# Mutating a minibinder against an AraC family regulator

The target was an AraC family transcriptional regulator from Aeromonas.

Target sequence: MQGYILKNLSKKISIDELAAFVDLNPSYATTLFRKEVGLSPVEFIVSKRIEYVKFLLVTTNKPILDIAMDAGFGSSSRFYDAFTAAVNLTPVAYRKKHSKHHM

Starting binder sequence: MKEELKRKFEEAARIGEEILKEGGTSKELLEEYKEILAEIDSRIDESGSEEAFILMMQLMFAEILFRRNDFEKARKVLAKFEKSAEKVL

Structure prediction before any mutation:
């Protein structure tokens, strides 16, 4: 849910809404997706937000918190937790390691 | 939405309908559908578009249902995709 209207307070997609978009029972959709993809639909959405953040960290000089907001994260603590859990680096460290400016 | 991504969504829809017509017997069509999903996935991260992401999720669920031979549900998911796509594509 990248680009999900930039409001910090918004968590715009629930499992119920996702299930409606695919016309499946919510419990069935969650079980099916996790079994075949390895992540719940919500976890998959978060992983895509993290990939978008990684892209922006490498391709722009935007401040870290602005990037988190652009990717749809509603709080800095939630963002840092999600990013560190997925990447095993802080956003600053990731940018430093992968930016052209450090090569 | 970028035109190339739009074309990939349209191509996936065409292949998905053909899979439904054949009842999933063509291994080549299933692989082609999966390859187009991979192309969509590689481009989706740069778009930031909620609408494109929803369309991709719908196609992903259809692919899962194809692999599980649940063509009745796959047909319903692709019908939902087509309605969503009319608003965006």
């Amino acid at each position: 849910m990248q680009g999900y209207i930039l409001k910090n307070l918004s968590k715009k997609i629930s499992i119920d809404e996702l299930a409606a978009f695919v016309d499946l029972n919510p419990s069935y959709a969650t079980t099916l997706f996790r079994k075949e993809v390895g992540l719940s639909p919500v976890e998959f959405i978060v992983s895509k937000r993290i990939e978008y953040v990684k892209f922006l960290l490498v391709t722009t000089n935007k401040p870290i918190l602005d990037i988190a907001m652009d990717a749809g994260f509603g709080s800095s603590s939630r963002f840092y937790d999600a990013f560190t859990a997925a990447v095993n680096l802080t956003p600053v460290a990731y940018r430093k390691k992968h930016s052209k400016h450090h090569m | 939405m970028k035109e190339e991504l739009k074309r990939k969504f349209e191509e996936a829809a065409r292949i998905g309908e053909e899979i439904l017509k054949e009842g999933g017997t063509s291994k080549e069509l299933l692989e082609e559908y999966k390859e187009i999903l991979a192309e969509i996935d590689s481009r989706i991260d740069e778009s930031g578009s909620e609408e494109a992401f929803i369309l991709m999720m719908q196609l992903m669920f259809a692919e899962i249902l194809f692999r599980r031979n649940d063509f009745e549900k796959a047909r319903k998911v692709l019908a939902k995709f087509e309605k969503s796509a009319e608003k965006v594509l």

All structures and binding effects here were model predictions, so experiments might show something different.

## Helix 3 and the adjoining end of helix 2

The first design carried F to L at position 53, and the binder was predicted to bind far more readily. In the binder's helix 3, phenylalanine had rested against target K48, whereas leucine reached both K48 and I45. Nearby, binder E50 gained a salt bridge to target R49, and binder D41 a backbone hydrogen bond with target K48. The smaller side chain probably let this region seat better. This design became the baseline, the best so far, on which further mutations were made.

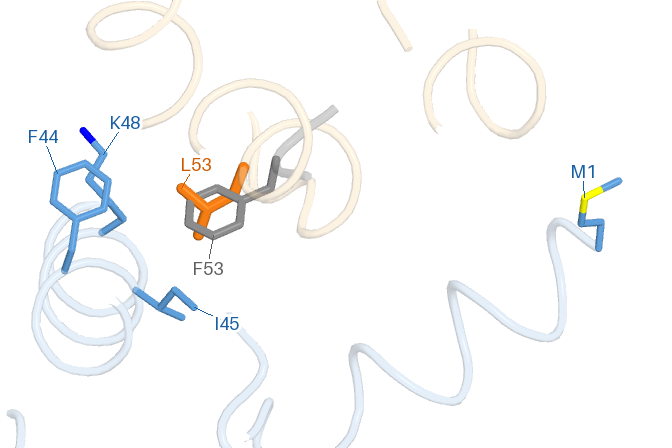
F to L at position 53, with the old side chain gray, the new one orange and target residues, including F44, I45 and K48, blue. The close-ups each come from a single predicted structure, whose polar contacts are dashed; some don't hold up in repeat predictions, and the text doesn't count them.

The next design was built from the baseline with E to Y at position 46, M to L at position 60 and K to V at position 80. It was the weaker binder in the prediction. Tyrosine lay against target K48 instead of F55, leucine lost methionine's reach to target V37, and valine let go of target F21. Any of these lost nonpolar contacts could have mattered.

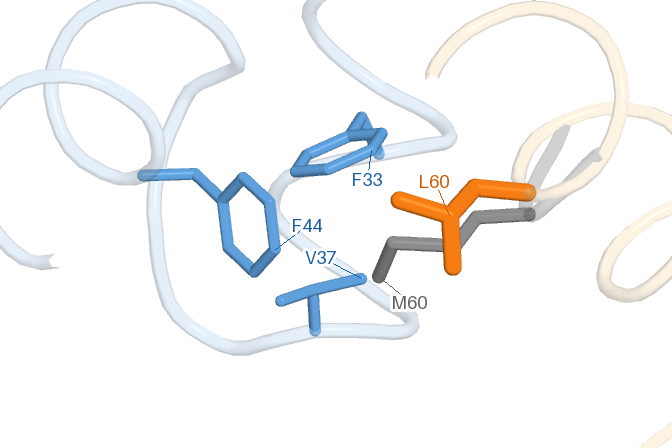
M to L at position 60, with target F33, V37 and F44.

Combining D to S at position 45, E to M at position 46 and M to L at position 57 had essentially no predicted effect. Serine gave up a salt bridge to target K48, while leucine kept target F33, F44 and I45 but lost L18 and P41. Those losses were apparently cheap or offset, and the baseline stayed.

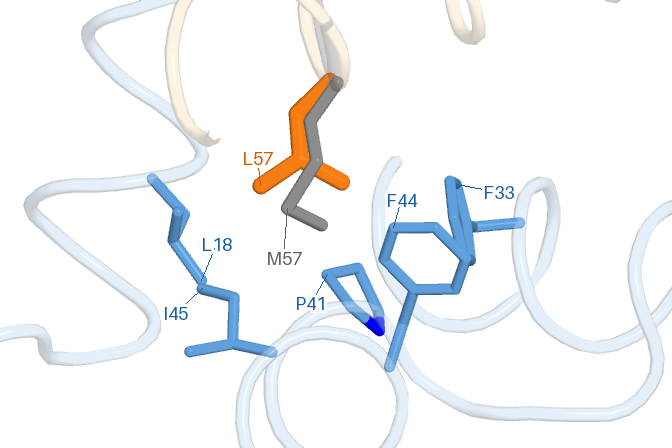
M to L at position 57, with target L18, F33, P41, F44 and I45.

Benchmarked against the baseline, E to M at position 46 alone ranked about equally for predicted binding. Both side chains lay against target F55, suggesting that glutamate's carbon stem already supplied what that ring needed.

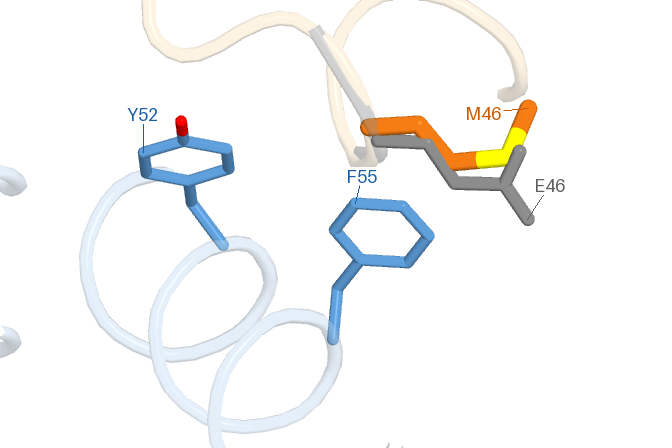
E to M at position 46, near target Y52 and F55.

## Binder position 61 and helix 4

Next came E to L at position 46, E to Q at position 51, Q to R at position 58 and F to L at position 61. Together they hurt predicted binding badly, and the binder could not be placed reliably. In the baseline, binder F61 had sat among target V22, L24, A29 and F33, and binder Q58 had hydrogen-bonded to the backbone of target F21. Removing the ring was a plausible cause, though not an isolated one.

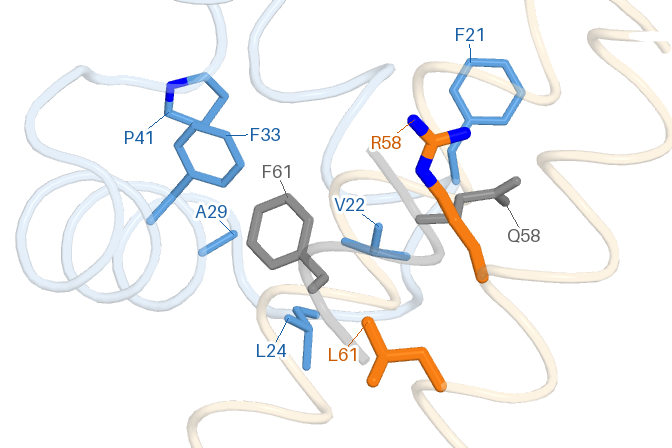
F to L at position 61 and Q to R at position 58, overlaid on the baseline pose near target F21, V22, L24, A29 and F33.

With D to W at position 45, E to Q at position 50, F to W at position 61 and K to R at position 80, the binder was expected to bind less readily. Binder W61 kept the old ring's partners and added target P41 and a hydrogen bond to the backbone of target A29. However, the mutations at 45 and 50 removed salt bridges to target K48 and R49, which may have outweighed those additions.

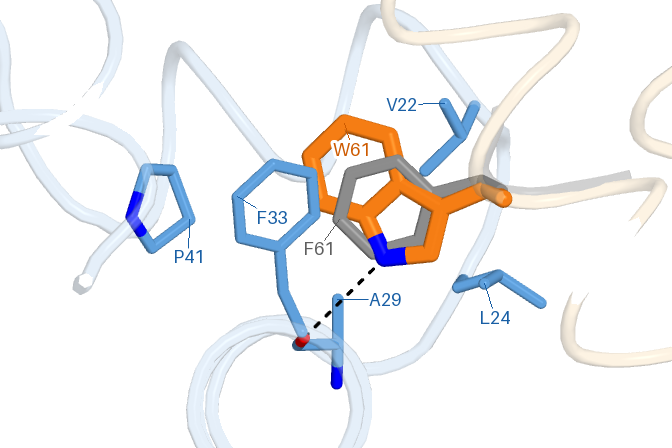
F to W at position 61, with target V22, L24, A29, F33 and P41.

Another design took E to L at position 46, S to F at position 84 and V to W at position 88. As modelled, it was neither clearly stronger nor weaker. Leucine stayed on target F55, and tryptophan found no lasting partner. Phenylalanine settled against target F21 while binder K80 left it, perhaps an even trade.

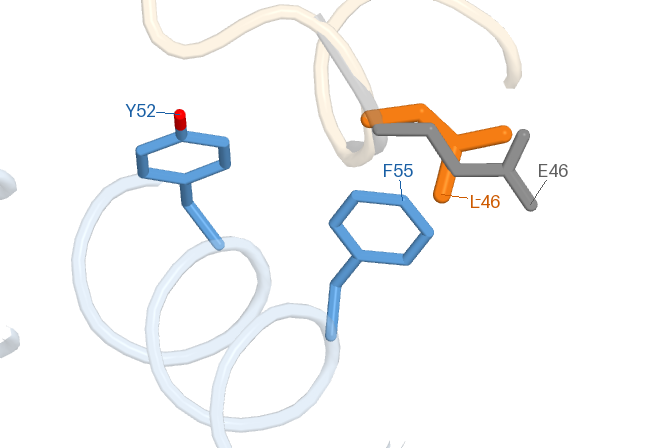
E to L at position 46, near target Y52 and F55.

The set of G to V at position 48, F to L at position 61, K to M at position 87 and V to H at position 88 was strongly unfavorable for predicted binding. No trustworthy bound arrangement emerged. Of the replaced binder residues, only F61 had been substantially engaged. This second collapse with leucine there pointed to the ring, although losing the flexible loop glycine could also have hurt.

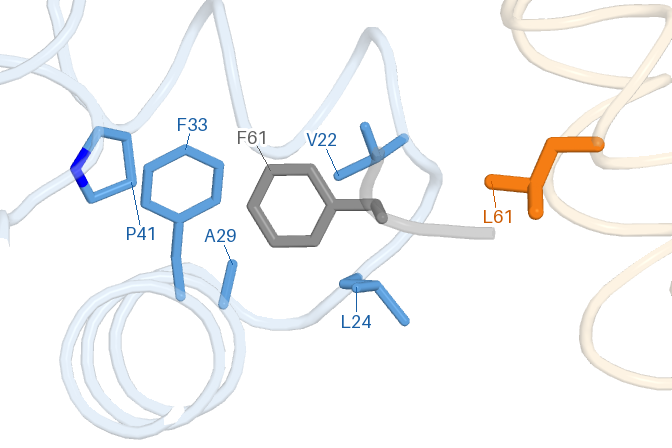
F to L at position 61, overlaid on the baseline pose near target V22, L24, A29 and F33.

## The polar residues of helices 2 and 3

Set against the baseline, a design with E to R at position 28, D to S at position 45, Q to K at position 58 and K to R at position 73 ranked higher for predicted binding. Binder D45 had paired with target K48 but also sat near the like charge of target E51; serine hydrogen-bonded to that glutamate instead, plausibly easing repulsion. Binder K58 stayed against target F21 without glutamine's hydrogen bond, binder R73 bonded to the backbone of target V22, and binder S47 gained a backbone hydrogen bond with target Y52. Binder R28 had no regular partner. Credit could not be divided, and all four mutations entered the baseline.

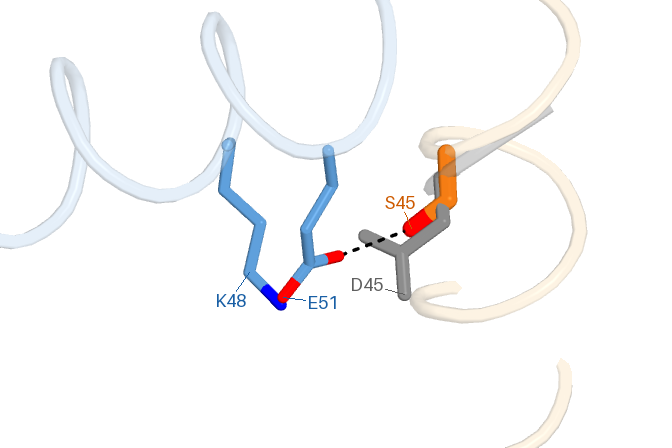
D to S at position 45, with target K48 and E51.

Then came E to M at position 46, M to L at position 57 and K to Q at position 58, which hurt predicted binding. Methionine stayed on target F55, leucine lost target P41, and glutamine recovered its bond to the backbone of target F21. Farther off, the hydrogen bonds with target E51 and Y52 disappeared, possibly costing more than the restored bond returned.

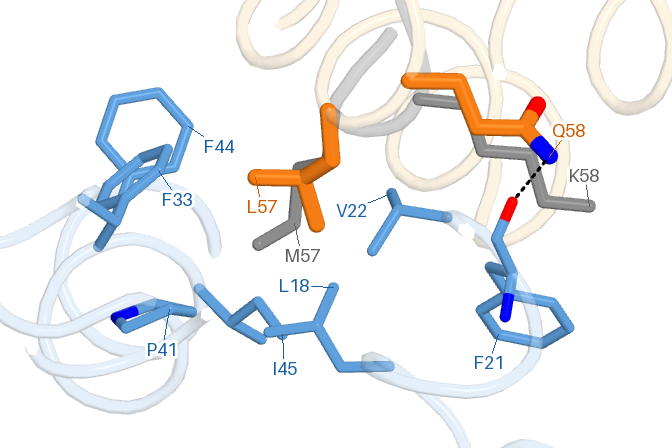
M to L at position 57 and K to Q at position 58, with target L18, F21, F33, P41 and F44.

Given A to K at position 38, the binder was predicted to bind much as before. Neither residue engaged the target consistently, and a new hydrogen bond from binder R73 to the backbone of target D23 brought no evident benefit.

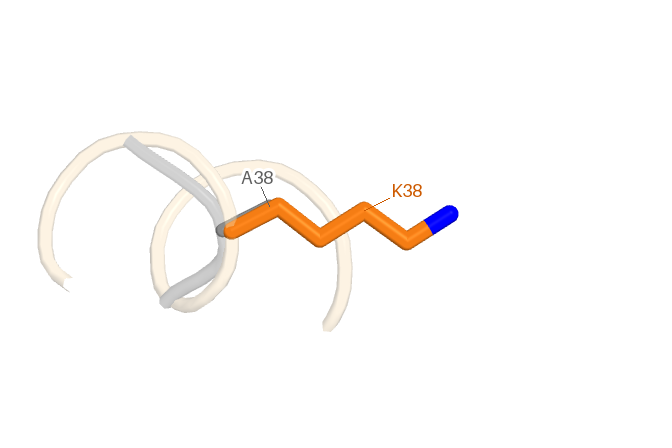
A to K at position 38, with no target residue close enough to draw.

A design with only K to Q at position 58 was built from the baseline, and it was the weaker predicted binder. Lysine had leaned on target F21, whereas glutamine this time held no stable contact. Backbone hydrogen bonds between binder S47 and target Y52, and between binder K80 and target F21, also vanished. This reversal isolated lysine as the better residue in this setting.

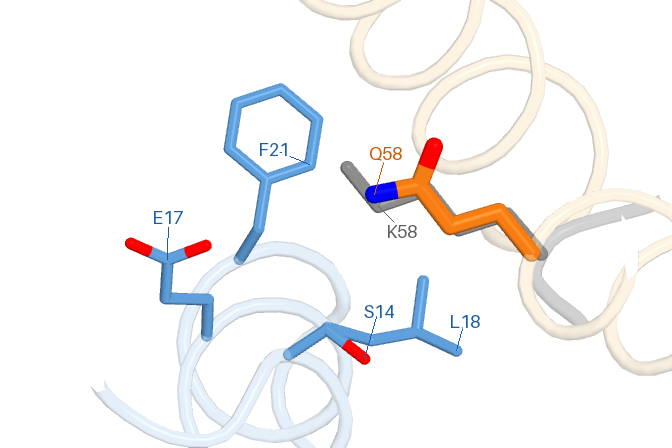
K to Q at position 58, near target S14, E17, L18 and F21.

## Along the face of helix 3

Together, D to S at position 41, I to D at position 54 and L to F at position 65 were favorable for predicted binding. Serine replaced a salt bridge to target K48 with a hydrogen bond and removed another negative charge near target E51. Aspartate met target I13, where isoleucine had only grazed the surface. Phenylalanine reached target V22 and L24, nonpolar side chains that leucine had not engaged. Less repulsion and fuller packing may both have helped, and all three mutations joined the baseline.

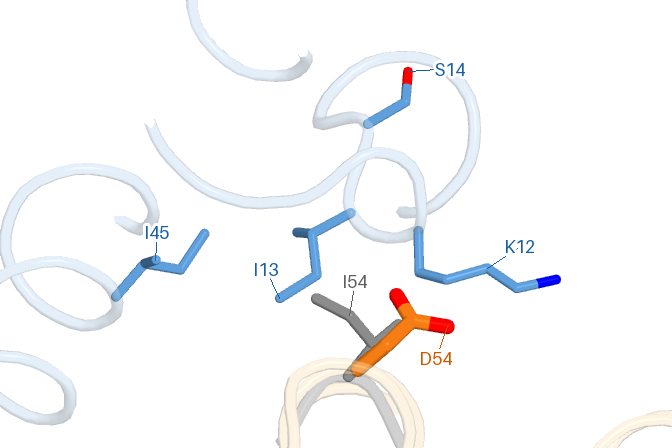
I to D at position 54, with target K12, I13, S14 and I45.

Compared with this new baseline, E to M at position 46 ranked about level for computed binding. As before, methionine simply took over glutamate's contact with target F55.

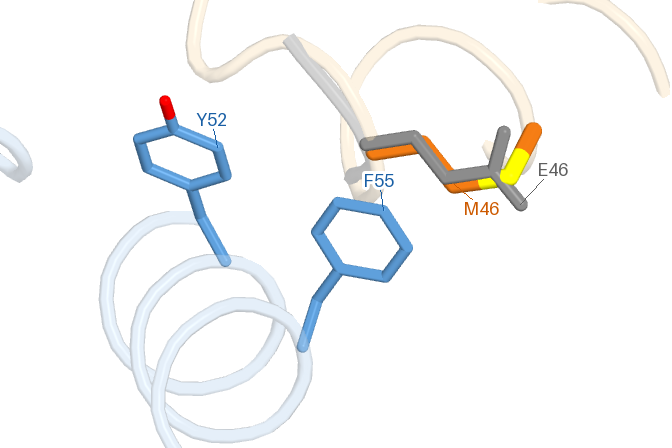
E to M at position 46, beside target Y52 and F55.

The following design joined E to M at position 46, M to L at position 57 and F to V at position 71. It left predicted binding essentially unchanged. The contact with target F55 persisted, and binder position 71 stayed out of the interface. Leucine exchanged target P41 for I13 while keeping L18, F33, F44 and I45, suggesting that this hydrophobic patch accepted either side chain.

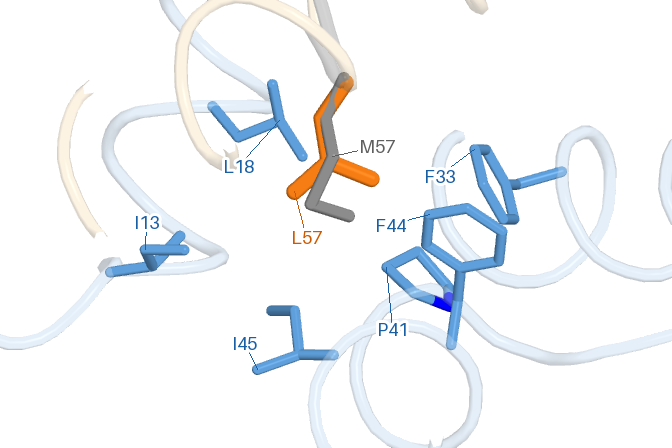
M to L at position 57, with target I13, L18, F33, P41, F44 and I45.

Carrying M to W at position 60, the binder was predicted to bind less readily. Methionine had fitted among target F33, V37 and F44. Tryptophan kept the aromatic partners but lost the valine, and binder L53 came away from target F44. The rigid ring was probably too bulky here, despite new contacts from binder R67 and R68 to target E36.

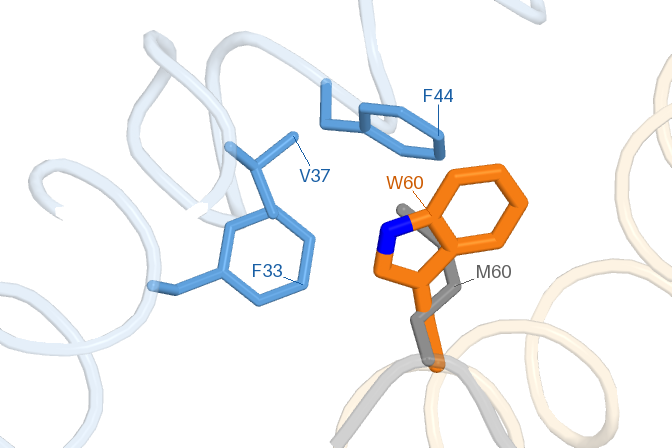
M to W at position 60, with target F33, V37 and F44.

## The loops and flanks of the interface

A further design was built with L to F at position 5, E to M at position 46, D to E at position 70 and V to A at position 77. Its modelled binding was neither appreciably stronger nor weaker. Binder positions 5 and 70 had no lasting partners, and methionine again met target F55. Alanine only brushed target V22, where valine had packed, so that contact seemed dispensable.

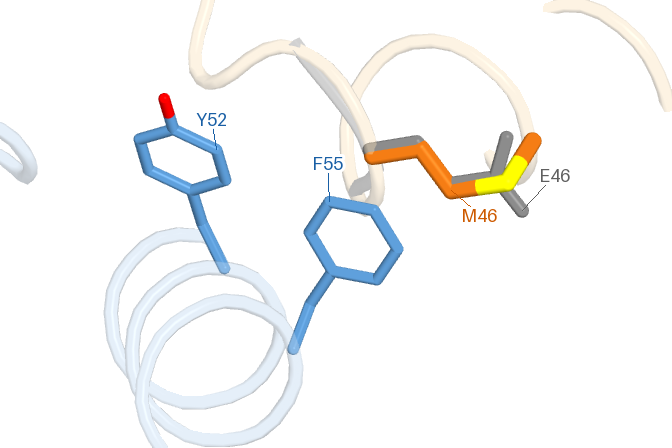
E to M at position 46, shown with target Y52 and F55.

The combination of G to L at position 48, E to Y at position 50 and V to I at position 77 was predicted to be highly unfavorable. Leucine gained target Y52, isoleucine kept target V22, and tyrosine spread over target N8, K11, K12 and I13. Yet the salt bridge to target R49 went, along with helix 2 contacts to target K48, Y52 and F55. Losing the charge pair or reshaping the glycine loop may have unseated this end of the binder.

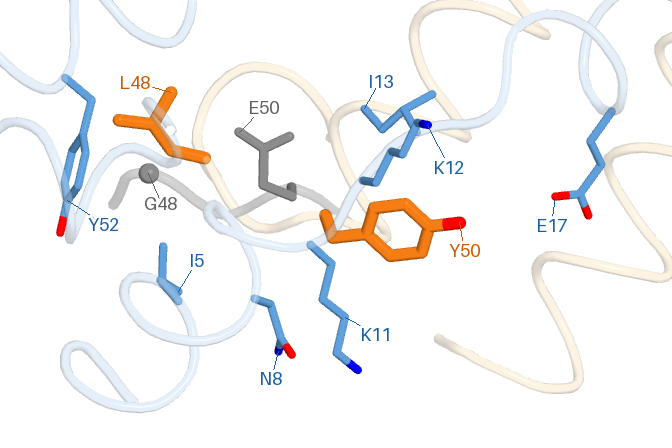
E to Y at position 50 and G to L at position 48, near target N8, K11, K12, I13 and Y52.

Benchmarked against the baseline, K to M at position 58 ranked lower for predicted binding. Lysine had lain along target L18 and F21, but methionine found no steady hold, and neighboring binder M57 lost target L18 and I45. Since glutamine had also fallen short, lysine's reach or positive charge probably mattered.

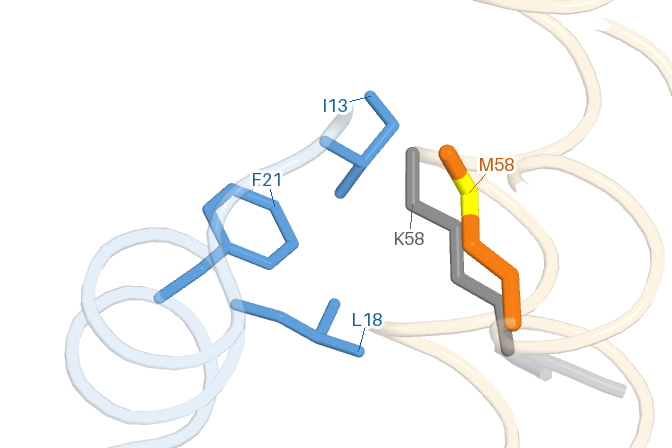
K to M at position 58, with target I13, L18 and F21.

## The interface as a whole

The best design overall was the one that added serine at 41, aspartate at 54 and phenylalanine at 65 to a binder already carrying R28, S45, L53, K58 and R73. It ranked far above the start for predicted binding, with a confidently modelled interface.

Final binder sequence: MKEELKRKFEEAARIGEEILKEGGTSKRLLEEYKEILAEISSRISESGSEEALDLMMKLMFAEIFFRRNDFERARKVLAKFEKSAEKVL

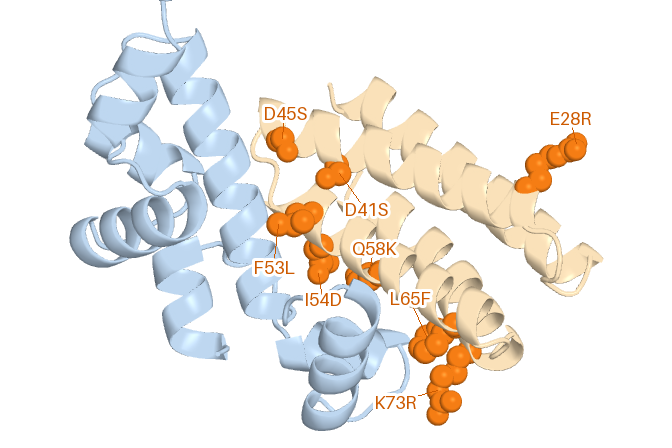
The whole final complex, with the target pale blue, the binder pale orange and side chains that differ from the start as orange spheres.

The predictions favored a hydrophobic face on binder helix 3, sized to fit around target F33 and F44. That meant leucine rather than phenylalanine at 53, methionine or leucine at 57, flexible methionine at 60 and phenylalanine at 61, with lysine at 58 beside target F21. Phenylalanine at 65 and serines at 41 and 45, replacing acids near target E51, were favored too, though only within groups of mutations. Binder position 46 accepted glutamate, methionine or leucine against target F55.

The predictions argued against tryptophan at binder position 60 and glutamine or methionine at 58. Less certainly, because other mutations came along, they disfavored shrinking the ring at 61 to leucine, replacing the loop glycine at 48, or giving up the glutamate at 50 that paired with target R49.